# Shaping a minibinder for a clostridial transcriptional repressor

The target, a transcriptional repressor from Clostridia: MIKRSVQRELIRNNLAHRTDHPTADMVYQSIREELPNISLGTVYRNLRFLVDQGDALSLKLGDGKEHFDGNVNPHFHFICTQCGCVDDIFMPSIDEICTIAAQYYSGNIKGHSTYFYGTCPKCKTKH

The starting minibinder, 64 residues long: GPPRRRRIIIDLPSDADPEAARGIAAELRPVLERLLREFPEADEIRLTLRDGVLITTIRLRREQ

In silico complex, binder last:
Amino acid sequence: MIKRSVQRELIRNNLAHRTDHPTADMVYQSIREELPNISLGTVYRNLRFLVDQGDALSLKLGDGKEHFDGNVNPHFHFICTQCGCVDDIFMPSIDEICTIAAQYYSGNIKGHSTYFYGTCPKCKTKH
Amino acid sequence: GPPRRRRIIIDLPSDADPEAARGIAAELRPVLERLLREFPEADEIRLTLRDGVLITTIRLRREQ
């Protein structure tokens, strides 16, 4: 019997070693190679726990599905409108938009998020 | 064909003070224009303010 702490650490490592921003089902399919008897529900609960602890990001993307990212450092995301894949974009921050908005907006500016939408390299080369 | 058009849309809450909204738009446009220059294939950038969070979406046009 594999302890819950071991299951969670394997799921954490799965997220940490991929960049495809998986859904819970994608994590489930890949983690079964190491944990053949794990349920999708258990995978999802562990992913939720990691997000709640700040150890993973949850992304609500245009495909209507929740995606996860093991890289919690600030970066941007690209979403392919053709296939739904999600890529990381590493570029200089635009944090000044929060500072600028705060000069004029009387409410509390908590932060910003930036998303890119388009056609990924694989879809651009299809013929 | 016609020249490419690139849209910058700043979409603020309906209850925002109009003068504040104009100031935000005026000050943020240069920043958004700079961001668009990094992505020549972009045809739209939209910035919204929702629940204290600024959300920027950049739409990259389909390459022919």

The site on the target includes a strand running from Gly111 to Gly118 and a neighbouring helix bearing Ile97, Ile100 and Tyr104. All structures and outcomes here are computed, and none is measured. Each design is compared with the reference, the best so far, beginning with a starting binder that cannot be placed reliably on the target.

## Design 1

Q: Does valine in place of Ile58 reduce binding to the target?

A: No, predicted binding holds, and the reference stays. In the binder's third strand, Val58 forms backbone hydrogen bonds with target Tyr115 and Tyr117 and rests against Phe116. The start offers no dependable contacts for comparison.

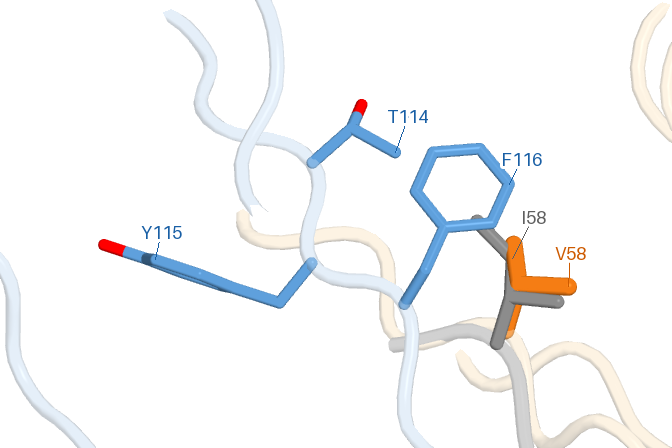
Valine (orange) in place of Ile58 (gray), with target Thr114, Tyr115 and Phe116 (blue). Dashes in these pictures mark polar contacts in a single prediction; a bond that most other predictions lack is treated as absent in the text.

## Design 2

Q: Should alanine in place of Leu54 go into affinity maturation?

A: No; it is predicted to undermine binding. Shortening this third-strand residue may sacrifice hydrophobic packing, but neither version docks clearly enough to tell.

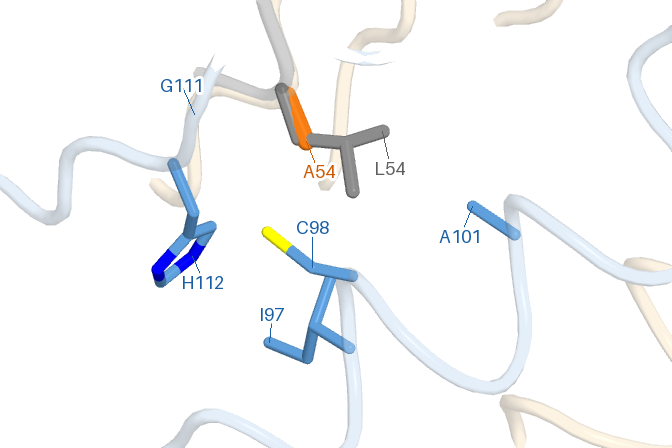
Alanine in place of Leu54, with target Ile97, Cys98, Ala101 and His112.

## Design 3

Q: Does arginine in place of Leu28 cost us anything?

A: Yes, some modelled binding is lost. The binder's helix trades a hydrophobic side chain for a charged one, but placement remains uncertain, so contacts give no explanation.

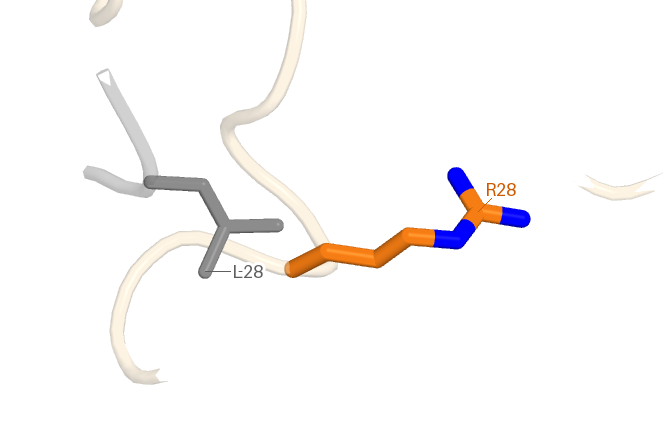
Arginine in place of Leu28, with the old binder overlaid on the new pose.

## Design 4

Q: Is aspartate in place of Glu63 a gain or a loss?

A: Neither, by prediction, so glutamate stays. The shorter acid, in the binder's tail, only grazes target Lys124.

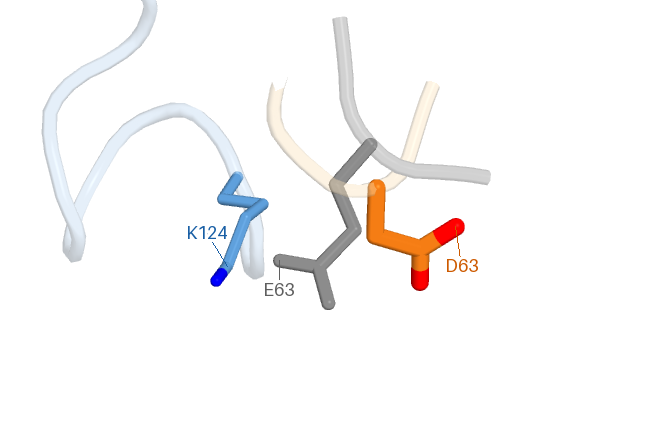
Aspartate in place of Glu63, with target Lys124.

## Design 5

Q: Does threonine in place of Ile55 reduce binding?

A: No, computed binding holds, and the reference is unchanged. With either residue in the third strand, the binder's position is unresolved.

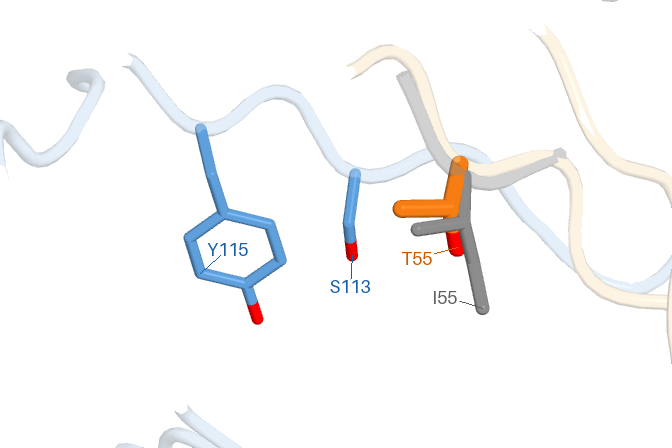
Threonine in place of Ile55, with target Ser113 and Tyr115.

## Design 6

Q: Should aspartate in place of Ala20 be carried forward?

A: Yes; it boosts predicted binding greatly and becomes the reference. The previously unplaced binder now has a defined pose, with Asp20 in its helix lying against target Tyr104 and Tyr105 and hydrogen-bonding to the side chain and backbone of Ser106. A longer, polar residue may help seat this end of the helix.

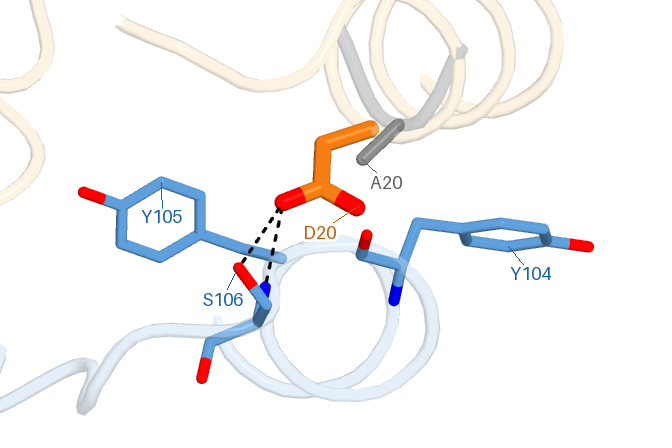
Aspartate in place of Ala20, with target Tyr104, Tyr105 and Ser106.

## Design 7

Q: Does lysine in place of Leu54 cost us any binding?

A: Yes, binding is expected to fall. Leu54 nestles among target Ile97, Cys98, Ala101 and His112 while its backbone pairs with Gly111 and Ser113. Lysine keeps no stable contact, the binder shifts, and its Asp20 leaves the target tyrosines. This largely hydrophobic patch probably accommodates a charge poorly.

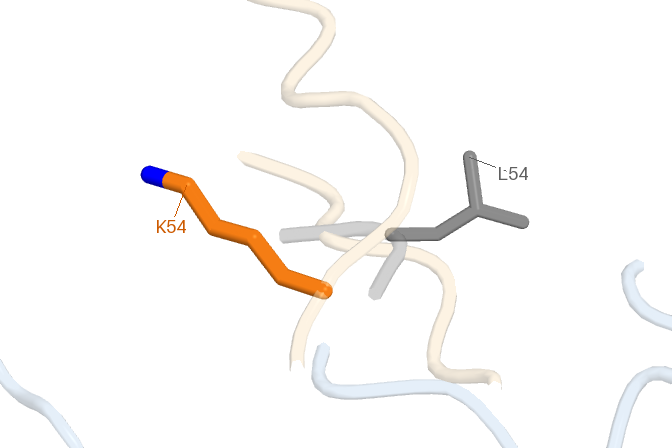
Lysine in place of Leu54, with the old binder overlaid on the new pose.

## Design 8

Q: Would you call lysine in place of Ile58 a gain or a loss?

A: A large predicted loss. Ile58 pairs with the backbone of target Tyr115 and Tyr117 and touches Phe116; with lysine, the binder has no reliable placement. Since valine is tolerated earlier, the position seems to need a nonpolar, strand-friendly residue.

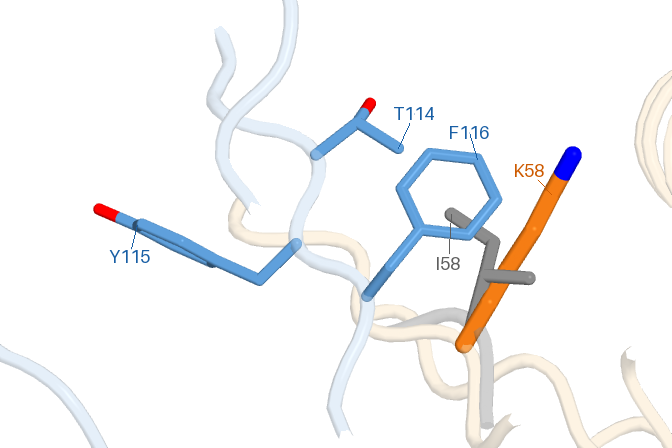
Lysine in place of Ile58, with target Thr114, Tyr115 and Phe116.

## Design 9

Q: Does glutamine in place of Arg59 reduce binding?

A: Yes, it reduces predicted binding. Both third-strand residues lie against target Tyr117, and neighbouring contacts rearrange. Arginine's positive charge may suit the aromatic ring better, though the contacts do not settle this.

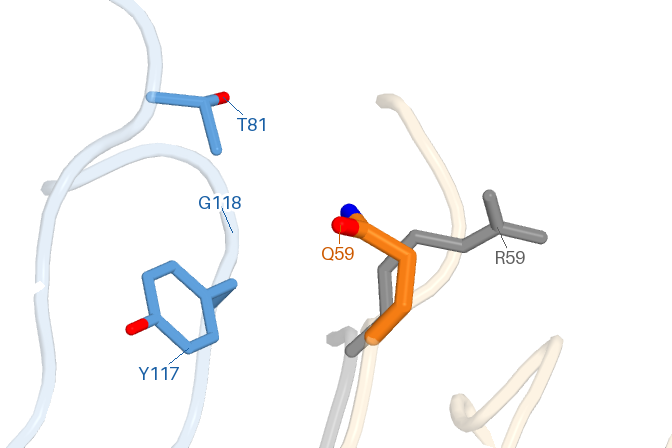
Glutamine in place of Arg59, with target Thr81, Tyr117 and Gly118.

## Design 10

Q: Should tyrosine in place of Glu63 go into affinity maturation?

A: Yes; modelled binding rises sharply, making this the reference. Glutamate has no lasting contact, whereas tyrosine meets target Phe78, Asp87 and Pro121 and hydrogen-bonds to Asp87. A ring bearing a hydrogen-bond donor plausibly anchors the tail where an acid would face a like charge.

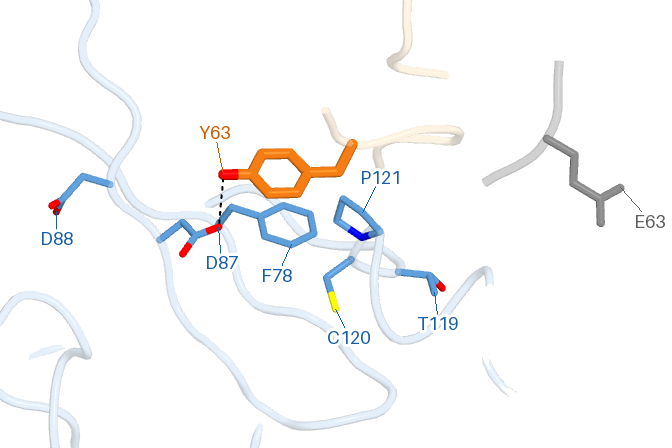
Tyrosine in place of Glu63, overlaid on the new pose, with target Phe78, Asp87 and Pro121.

## Design 11

Q: Does tryptophan in place of Tyr63 cost us anything?

A: No cost is predicted, but tyrosine stays. Tryptophan keeps the contact with target Phe78 and the hydrogen bond to Asp87, exchanging Pro121 for Ile89. Either aromatic donor appears to serve.

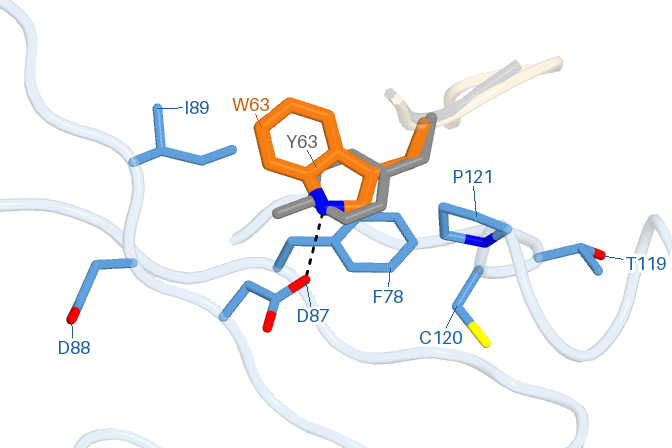
Tryptophan in place of Tyr63, with target Phe78, Asp87, Ile89 and Pro121.

## Design 12

Q: Is asparagine in place of Ile24 a gain or a loss, in your view?

A: A large computed loss. Ile24, in the binder's helix, touches target Tyr104 and Tyr105. Asparagine keeps only Tyr104, adding a hydrogen bond from its backbone, and binder Asp20 loses both rings. These aromatics likely prefer a hydrophobic partner here.

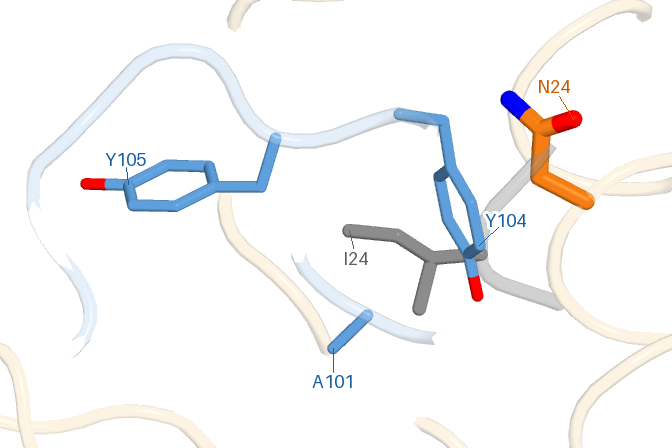
Asparagine in place of Ile24, with target Ala101, Tyr104 and Tyr105.

## Design 13

Q: Does glutamate in place of Ile24 reduce binding?

A: Yes, predicted binding drops steeply. Glutamate retains target Tyr105 but loses Tyr104, and binder Asp20 again leaves both. New contacts farther along the binder's helix apparently cannot replace isoleucine's nonpolar packing.

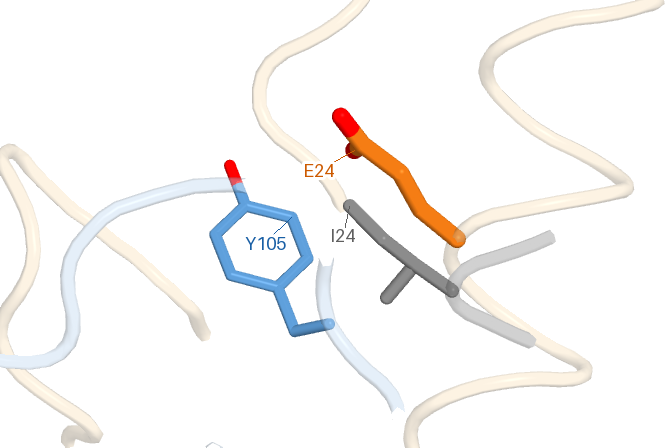
Glutamate in place of Ile24, overlaid on the new pose, with target Tyr105.

## Design 14

Q: Should asparagine in place of Thr56 be carried forward?

A: No; it is expected to undermine binding severely. Both residues pair with target Ser113 and Tyr115 and touch Thr114, to which asparagine even adds a hydrogen bond. However, binder Thr57, Arg59 and Tyr63 lose contact with target Tyr115, Tyr117 and Phe78, respectively. Threonine's beta-branching may keep the strand in better shape.

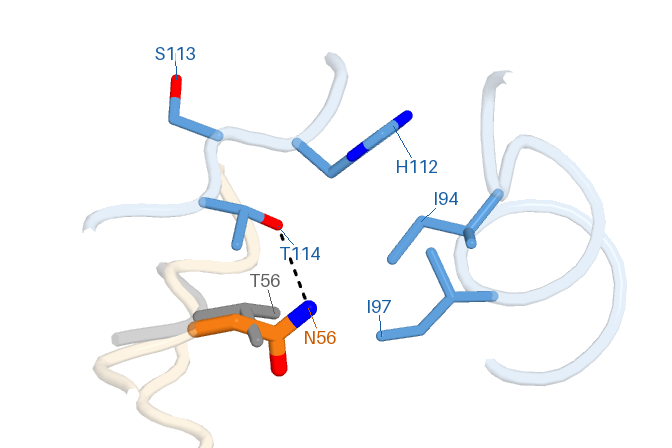
Asparagine in place of Thr56, with target Ile97, Ser113 and Thr114.

## Design 15

Q: Does isoleucine in place of Thr57 cost us any binding?

A: No, modelled binding holds, and threonine stays. Both strand residues rest on target Tyr115 and Tyr117. Binder Asp20 loses its hydrogen bonds to target Ser106, which suggests those bonds are dispensable.

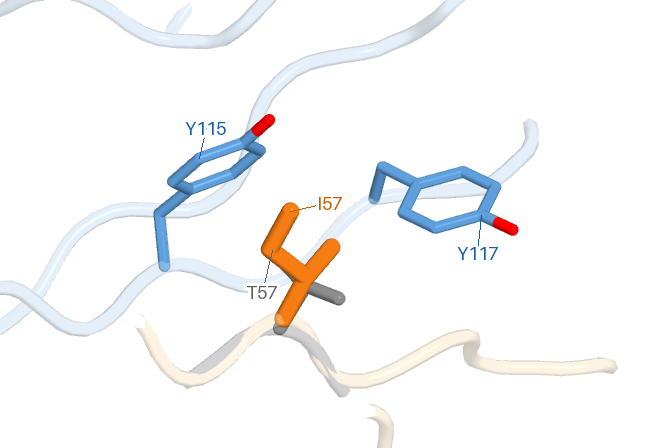
Isoleucine in place of Thr57, with target Tyr115 and Tyr117.

## Design 16

Q: Would you judge glutamate in place of Arg62 a gain or a loss?

A: A large loss, as predicted. Either tail residue merely brushes target Lys124, so the contacts do not explain why this charge reversal matters.

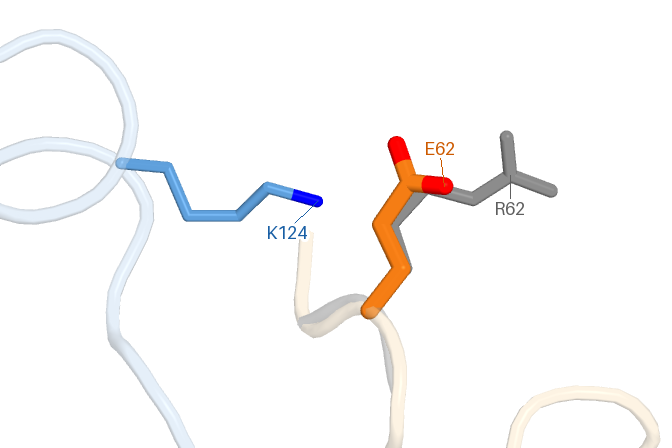
Glutamate in place of Arg62, with target Lys124.

## Design 17

Q: Does proline in place of Tyr63 reduce binding?

A: Yes, it reduces computed binding. Contacts with target Phe78, Asp87 and Pro121 give way to a glancing touch on Thr119. Proline has neither an aromatic ring nor a hydrogen-bond donor, which probably loosens the tail.

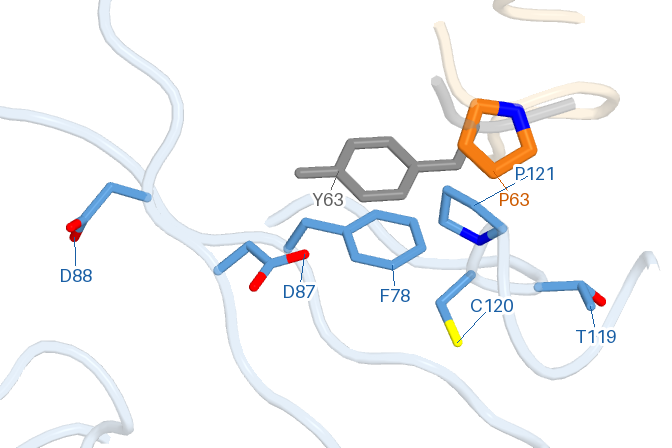
Proline in place of Tyr63, with target Phe78, Asp87, Thr119 and Pro121.

## Design 18

Q: Should alanine in place of Leu35 go into affinity maturation?

A: Yes; it boosts predicted binding and becomes the reference. Leucine touches target Ile94, while alanine meets Met91. Binder Pro13 gains target Tyr105, Ile24 gains target Ala101, and Glu27 hydrogen-bonds to target Tyr104, although Asp20 releases target Tyr105 and Ser106. The smaller side chain may let the binder's helix settle more favorably.

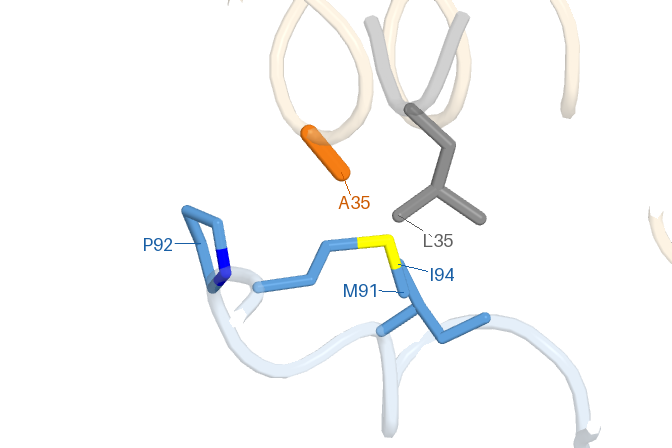
Alanine in place of Leu35, overlaid on the new pose, with target Met91, Pro92 and Ile94.

## Design 19

Q: Does glutamate in place of Asp20 cost us anything?

A: No, binding is expected to hold, and aspartate stays. Asp20 now touches only target Tyr104. The longer glutamate also reaches Tyr105 and hydrogen-bonds to Ser106, again suggesting that this bond adds little.

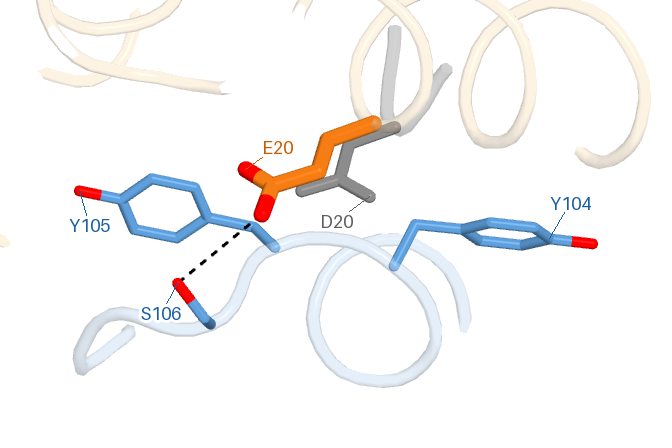
Glutamate in place of Asp20, with target Tyr104, Tyr105 and Ser106.

## What the target wants

Design 18 is the best overall, with a confident modelled interface and far better predicted binding than the start. It carries aspartate in place of Ala20, alanine in place of Leu35 and tyrosine in place of Glu63.

Its sequence: GPPRRRRIIIDLPSDADPEDARGIAAELRPVLERALREFPEADEIRLTLRDGVLITTIRLRRYQ

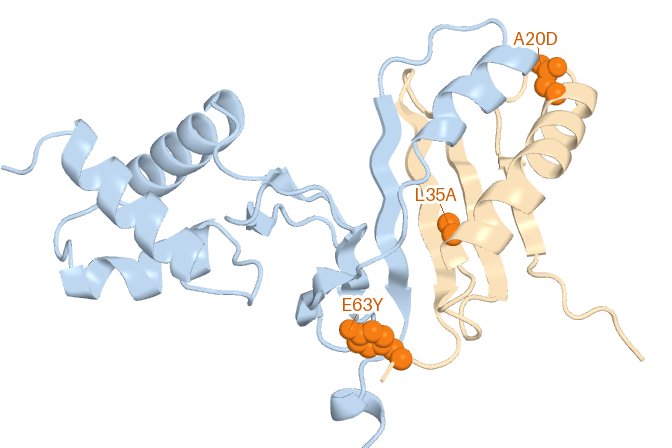
The final complex, with the target pale blue, the binder pale orange and the mutated side chains as orange spheres.

The predictions favor a binder strand paired with the target's backbone from Lys110 to Tyr117. Along that binder strand, they favor leucine at 54 for the hydrophobic patch around target Ile97, threonine at 56, a branched nonpolar residue at 58 beside target Phe116, and arginine at 59 against target Tyr117. Position 57 accepts threonine or isoleucine.

On the binder's helix, they favor either acid at 20, isoleucine at 24 against target Ala101 and Tyr104, leucine at 28 against target Ile97 and Ile100, and the small alanine at 35. In the tail, they favor arginine at 62 and an aromatic hydrogen-bond donor at 63, facing target Phe78 and Asp87.

They disfavor charged or polar replacements at binder position 24, positive charge at 28, 54 or 58, alanine at 54, asparagine at 56, glutamine at 59, glutamate at 62 and proline at 63.